Biochemist: The target is a PTS EIIB type-2 domain-containing protein from Aeromicrobium.

Target sequence: MNEKLLVVCGTGMGSSMILKMMVDQVVGAQKLPFDVSSDLASGARSSGADVIVAGLDLAPTLTNVPATVIGIKNILDKAEIASALEEYLASKSDGED

Starting minibinder: SSEEELEKDFEHFSVFLIMFKKDEPEDYEKILKKLSPKDAKYAREMVEDPKEFKKKLSKRIKENPAEMERLMMDLFRVGEEVRKEKKARNN

Structural biologist: All the structures and binding outcomes here are computed predictions, not measurements.

Biochemist: Suppose we mutate the binder's histidine 12 to phenylalanine. Does it become a poorer binder?

Structural biologist: Yes, a poorer one in the prediction. This first-helix position trades a polar ring for a hydrophobic one. Neither version settles reliably on the target, so contacts can't explain the decline. The starting design remains the running best.

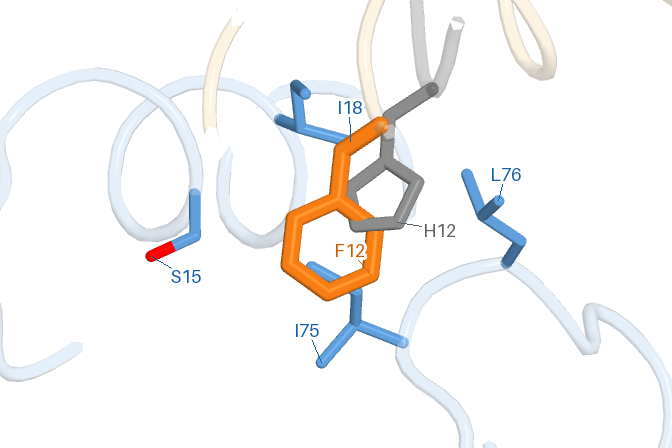
Histidine 12 to phenylalanine, with the old side chain gray, the new one orange, and the target's Ser15, Ile18, Ile75 and Leu76 blue. The close-ups each come from a single predicted structure, whose polar contacts are dashed; some don't hold up in repeat predictions, and the text doesn't count them.

Biochemist: Is binding enhanced by phenylalanine 16 to valine together with glutamate 24 to glutamine?

Structural biologist: No, predicted binding is diminished, and neither is kept. The first helix loses a ring and the following loop loses a charge, but the docking stays uncertain and I can't separate their effects.

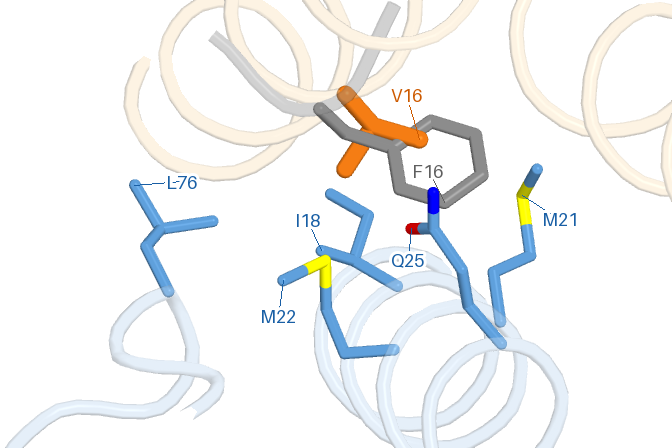
Phenylalanine 16 to valine, with the target's Ile18, Met21, Met22, Gln25 and Leu76.

Biochemist: Is aspartate 23 to glutamine bad news for binding?

Structural biologist: Yes, predicted binding suffers, so Asp23 stays. The mutation removes a negative charge at the end of the first helix, but there is no dependable complex, before or after, to show why that matters.

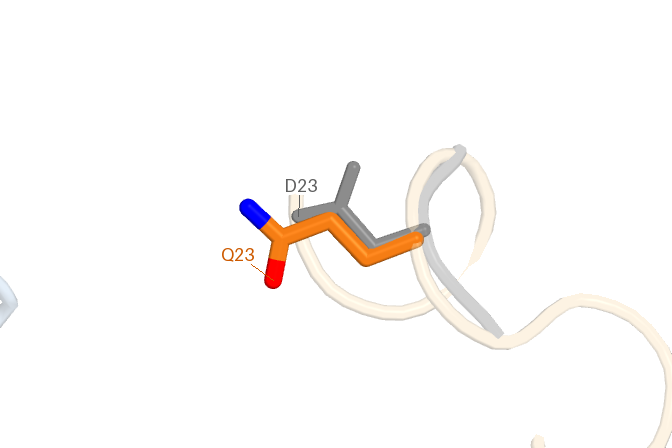
Aspartate 23 to glutamine, with the old binder laid onto the new pose and no target residue near enough to draw.

Biochemist: Is arginine 83 to histidine expected to increase affinity?

Structural biologist: No, little change is expected. The binder now finds a defined position, with His83, in its fifth helix, resting against the target's Met21 and hydrogen bonding to its Asp24. That brings no clear advantage, and Arg83 stays.

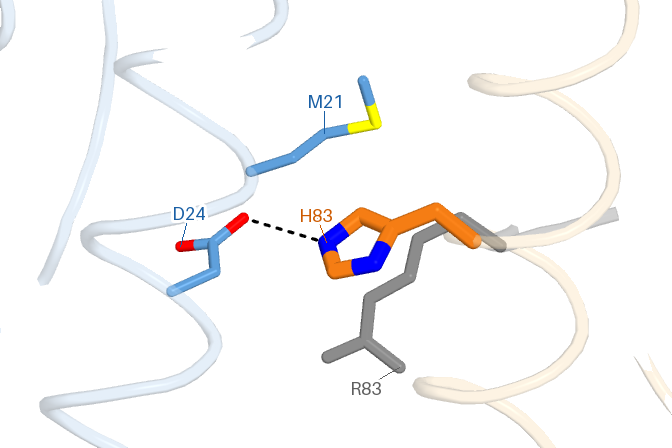
Arginine 83 to histidine, with the old binder laid onto the new pose, beside the target's Met21 and Asp24.

Biochemist: Hypothetically, would histidine 12 to aspartate make binding worse or better?

Structural biologist: Better, by prediction, and this becomes the running best. Where the histidine had no reliable placement, Asp12 lies against the target's Leu76, in a loop. Since phenylalanine did worse, a small or acidic side chain may suit this spot better than a ring, though touching a leucine doesn't explain a preference for charge.

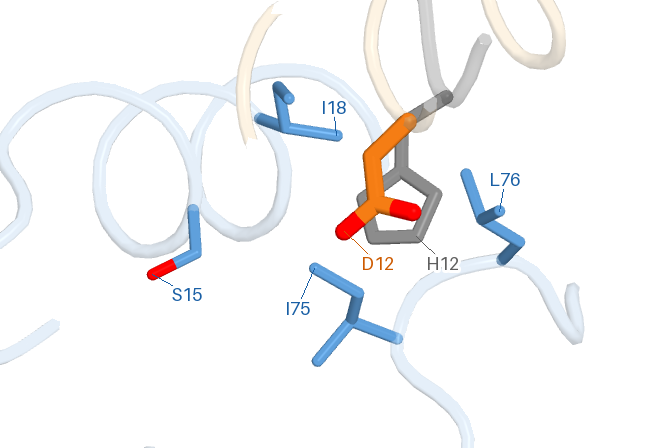
Histidine 12 to aspartate, with the target's Ser15, Ile18, Ile75 and Leu76.

Biochemist: Does phenylalanine 10 to leucine, combined with glycine 79 to aspartate, leave affinity intact?

Structural biologist: Predicted affinity actually increases, by a lot, and both mutations join the running best. Position 10 has no consistent target contact either way. In the fifth helix, Gly79 only grazes the target's Met21, whereas Asp79 packs against it, despite sitting near the like-charged target Asp24.

Elsewhere, the binder's Phe13 gains the target's Met17 and its Phe16 gains Gln25, while its Phe76 leaves the target's Gly14 and Ile18 and picks up Lys20. Replacing glycine may steady the helix and fill a gap, but Leu10 could act through the binder's fold, so neither gets sole credit.

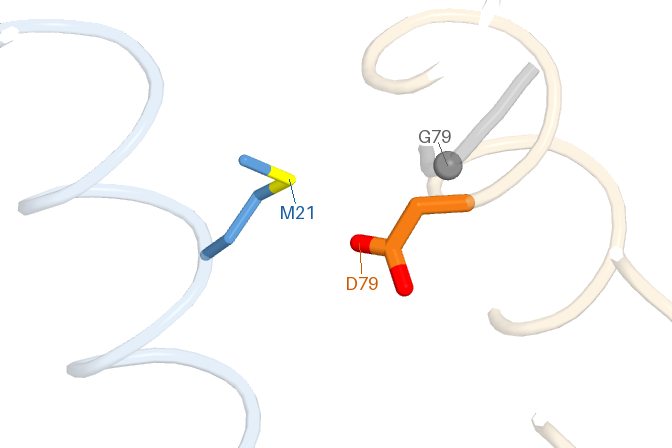
Glycine 79 to aspartate, with the target's Met21.

Biochemist: Suppose we add glutamate 5 to histidine. Is that a poorer binder?

Structural biologist: No, it's predicted to be about as good as before. Neither side chain, early in the first helix, keeps hold of the target, which probably explains the indifference. Glu5 stays.

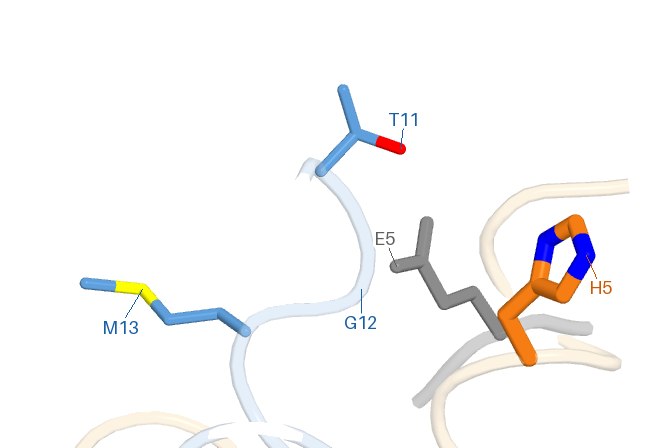
Glutamate 5 to histidine, with the target's Thr11, Gly12 and Met13.

Biochemist: Is binding enhanced by glutamate 80 to glutamine?

Structural biologist: Yes, enhanced in the prediction, making this the running best. Glu80, in the fifth helix, forms a salt bridge with the target's Lys20 but also sits near its negative Asp24. Gln80 hydrogen bonds to both. An amide can donate and accept hydrogen bonds, so it probably relieves the repulsion while still holding the lysine.

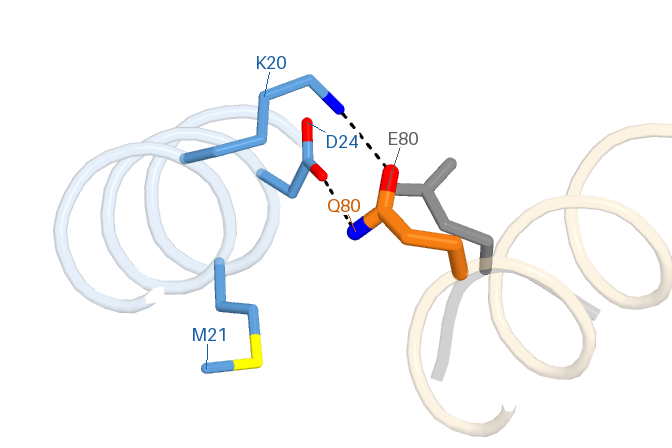
Glutamate 80 to glutamine, with the target's Lys20, Met21 and Asp24.

Biochemist: Is phenylalanine 76 to serine bad news for binding?

Structural biologist: Yes, predicted binding suffers badly, so Phe76 stays. From the fifth helix, its ring covers Met17, Lys20 and Met21 on the target's helix. Serine reaches only Met17, and the binder's Phe13 also loses the target's Gly14. A small polar group presumably leaves that greasy surface poorly covered.

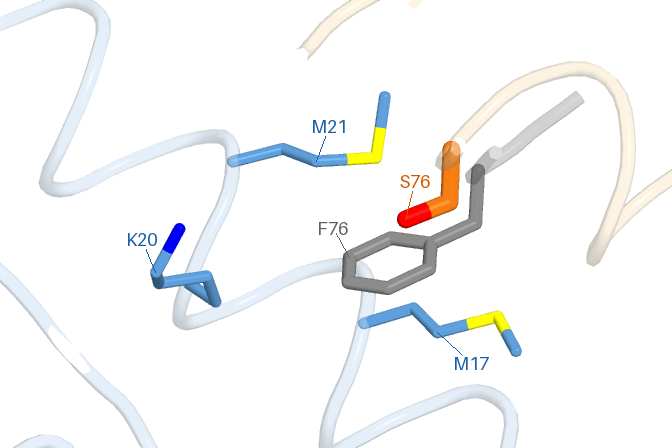
Phenylalanine 76 to serine, with the target's Met17, Lys20 and Met21.

Biochemist: Are glutamate 24 to tyrosine and arginine 83 to tyrosine together expected to increase affinity?

Structural biologist: No, a large decrease is expected, and neither is kept. The binder's Glu24 only brushes the target's Gln25 and Ala29, while Tyr24 packs against Met21 and hydrogen bonds to Gln25. Arg83 has a salt bridge to the target's Asp24, whereas Tyr83 lies on Lys20 and hydrogen bonds to the Val36 backbone.

The whole binder shifts. Its Asp9 moves from the target's Gly14 to Gly12 and Met13, its Asp12 loses Leu76, and its Phe13 loses Ile18. This design alone can't tell us which tyrosine is responsible.

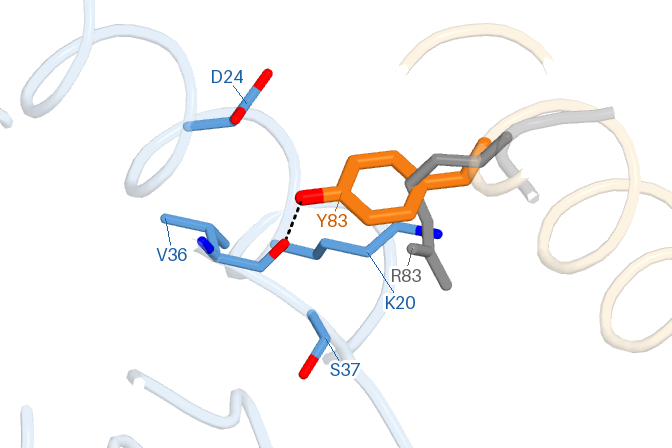
Arginine 83 to tyrosine, with the old binder laid onto the new pose, beside the target's Lys20, Asp24, Val36 and Ser37.

Biochemist: Hypothetically, would phenylalanine 16 to tryptophan make binding worse or better?

Structural biologist: Worse, in the prediction, so Phe16 stays. It sits against the target's Met21, Met22 and Gln25, and tryptophan keeps only the methionines. The binder's Met19 gains the target's Lys78 and its Met72 gains Met17, but its Met73 loses Met17 and its Asp9 loses a hydrogen bond to the Gly14 backbone. The larger ring seems to unsettle the fit well beyond its own site.

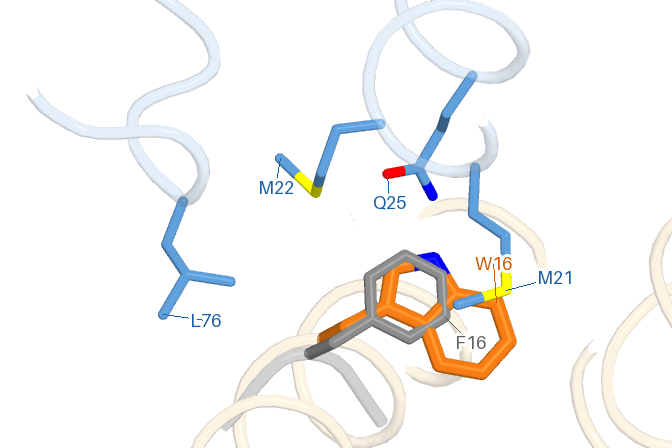
Phenylalanine 16 to tryptophan, with the target's Met21, Met22, Gln25 and Leu76.

Biochemist: Does glutamate 24 to tyrosine on its own leave affinity intact?

Structural biologist: No, predicted affinity drops sharply, and Glu24 stays. Tyr24 replaces the glutamate's glancing contacts with packing on the target's Met21 and Gln25 and a hydrogen bond to Gln25. The binder shifts again, with the same changes at its Asp9, Asp12 and Phe13. This mutation is therefore enough to displace it, and the new contacts apparently cost more than they return.

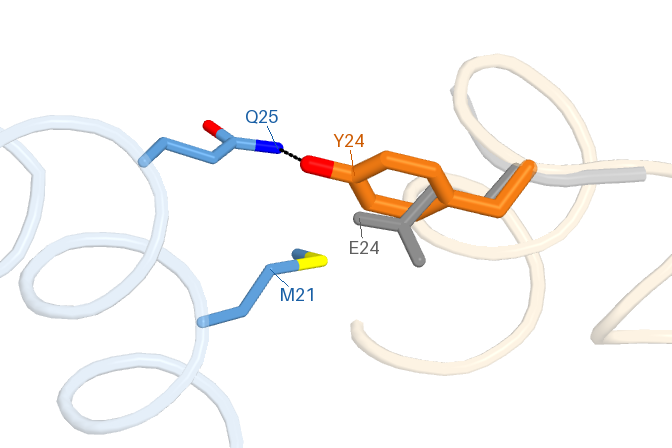
Glutamate 24 to tyrosine, with the old binder laid onto the new pose, beside the target's Met21 and Gln25.

Biochemist: Suppose we make only arginine 83 to tyrosine. Is that a poorer binder?

Structural biologist: Yes, a poorer one by prediction, though less so than the double mutant. Tyr83 still touches the target's Asp24 but can't form the salt bridge, and the binder's Met73 loses the target's Met13. The charge pair seems useful in this pose, even though histidine was tolerated in the starting design. Arg83 stays.

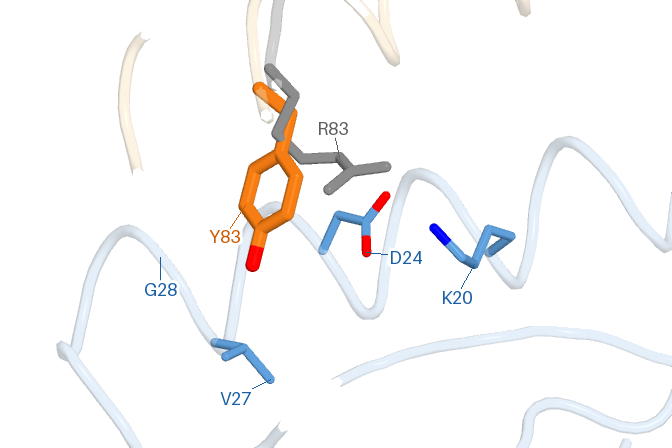
Arginine 83 to tyrosine, with the target's Lys20, Asp24, Val27 and Gly28.

Biochemist: Is binding enhanced by glutamine 80 to histidine?

Structural biologist: No, predicted binding is greatly diminished, so Gln80 stays. The hydrogen bonds to the target's Lys20 and Asp24 disappear, leaving His80 just skimming Lys20, and the binder's Met72 loses the target's Gly14. Removing glutamate's charge is evidently not enough. The site probably needs glutamine's reach and flexibility too.

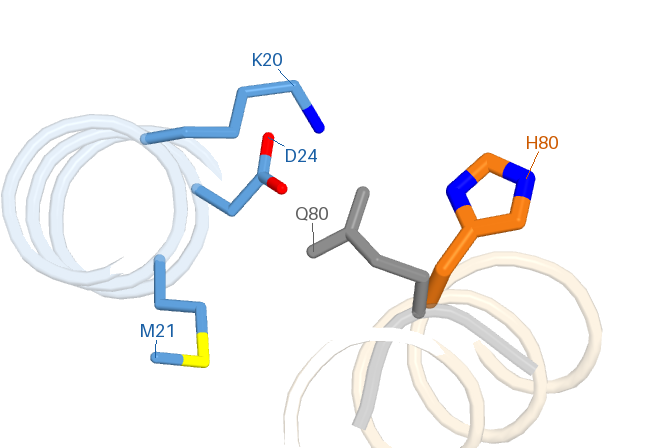
Glutamine 80 to histidine, with the target's Lys20, Met21 and Asp24.

Biochemist: Is methionine 19 to leucine bad news for binding?

Structural biologist: Yes, predicted binding suffers, and Met19 stays. From the first helix it packs against the target's Met22 and Leu76, while leucine makes only slight contact with Leu76. Both are hydrophobic, so the longer, unbranched chain is the likely advantage.

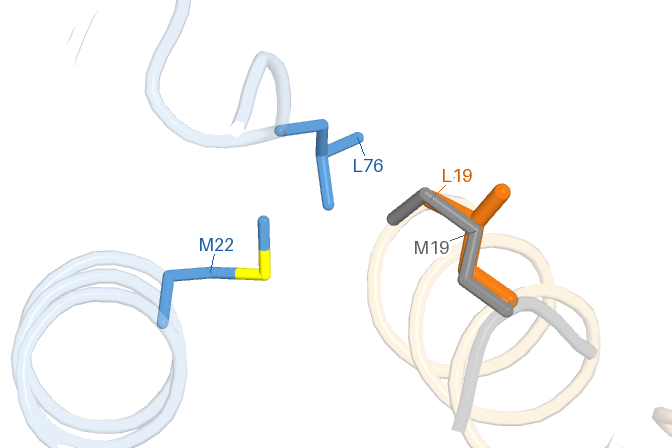
Methionine 19 to leucine, with the target's Met22 and Leu76.

Biochemist: Is aspartate 9 to valine expected to increase affinity?

Structural biologist: No, a large decrease is expected, so Asp9 stays. It sits against the target's Gly14, at the start of a helix, and hydrogen bonds to its backbone. Exposed backbone amides at a helix start suit a carboxylate, and valine's side chain can't accept that bond. The mutant has no reliable docking, which suggests Asp9 is an anchor.

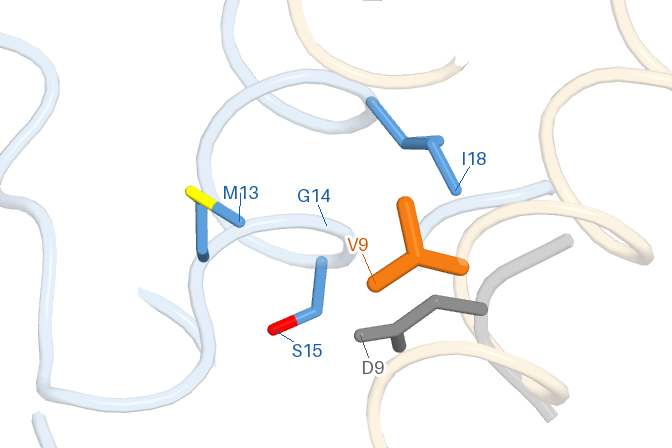
Aspartate 9 to valine, with the variant laid onto the earlier design's pose, beside the target's Met13, Gly14, Ser15 and Ile18.

Biochemist: Hypothetically, would glutamate 24 to arginine make binding worse or better?

Structural biologist: Much worse, in the prediction, and the binder's position becomes uncertain. Glu24 stays, although its faint contacts with the target's Gln25 and Ala29 don't explain the loss. Since tyrosine also does badly, this loop position may tolerate extra bulk poorly, or need its negative charge.

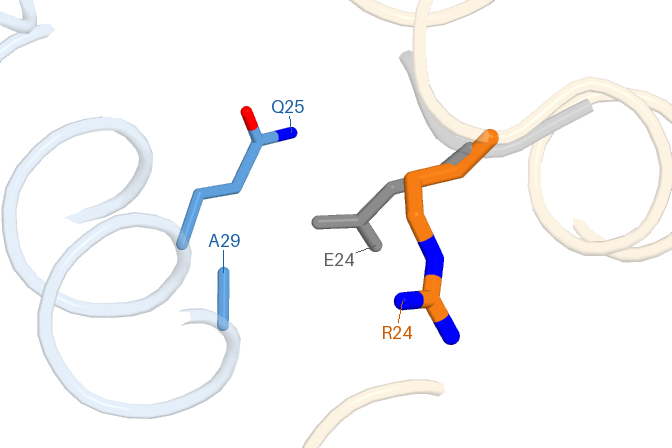
Glutamate 24 to arginine, with the variant laid onto the earlier design's pose, beside the target's Gln25 and Ala29.

Biochemist: Does phenylalanine 76 to isoleucine leave affinity intact?

Structural biologist: No, predicted affinity drops steeply, and Phe76 stays. The ring's packing across the target's Met17, Lys20 and Met21 gives way to a complex with no dependable arrangement. Taken with serine, this suggests the site needs a broad, flat ring, and hydrophobicity alone won't do.

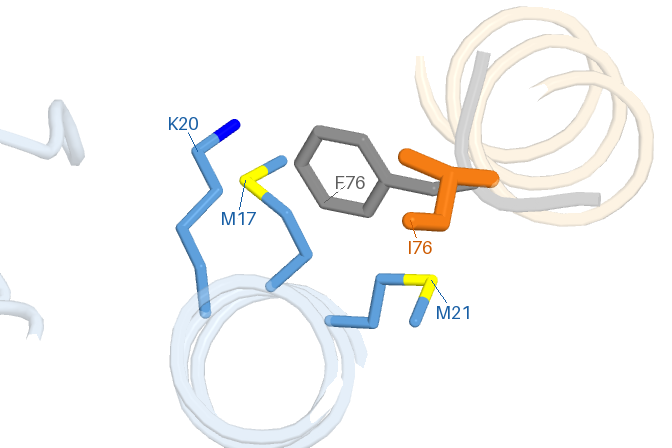
Phenylalanine 76 to isoleucine, with the target's Met17, Lys20 and Met21.

Biochemist: Which design is best overall?

Structural biologist: The one carrying phenylalanine 10 to leucine, histidine 12 to aspartate, glycine 79 to aspartate and glutamate 80 to glutamine. It is predicted to bind far better than the start, with a confidently modelled interface.

Its sequence is: SSEEELEKDLEDFSVFLIMFKKDEPEDYEKILKKLSPKDAKYAREMVEDPKEFKKKLSKRIKENPAEMERLMMDLFRVDQEVRKEKKARNN

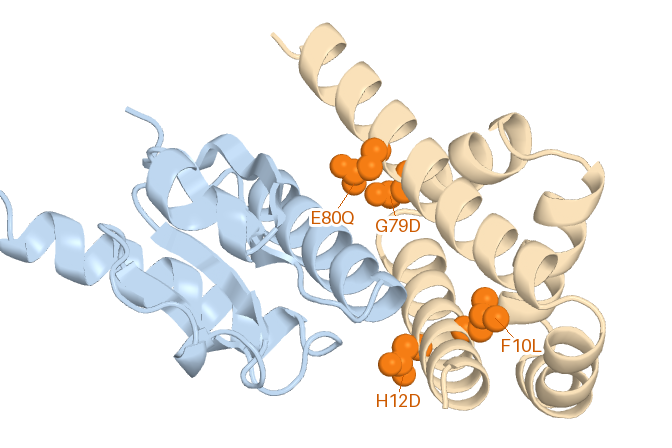
The whole final complex, with the target pale blue, the binder pale orange, and side chains that differ from the start as orange spheres.

Biochemist: What does this target want from a binder?

Structural biologist: The predictions favor two helices covering the target's methionine-rich helix and nearby Leu76. The binder's Phe13, Phe16 and Phe76 gather around the target's Met21, its long Met19 reaches Met22 and Leu76, and its Val15, Phe20, Met72 and Met73 extend the packing.

Around that core, they favor well-placed polar groups on the binder: Asp9 for the target's Gly14 backbone, Gln80 for its Lys20 and Asp24, Arg83 for that same aspartate, and Asp23 for a salt bridge to its Lys78. A small aspartate suits binder position 12, and Asp79 fits against the target's Met21, though its benefit can't be separated from Leu10's.

On the binder, they argue against losing the ring at 76, enlarging it at 16, shortening the reach at 19, or putting valine at 9, glutamate or histidine at 80, or tyrosine at 83. They also disfavor tyrosine or arginine at 24, where even a residue that hardly meets the target can't be swapped freely.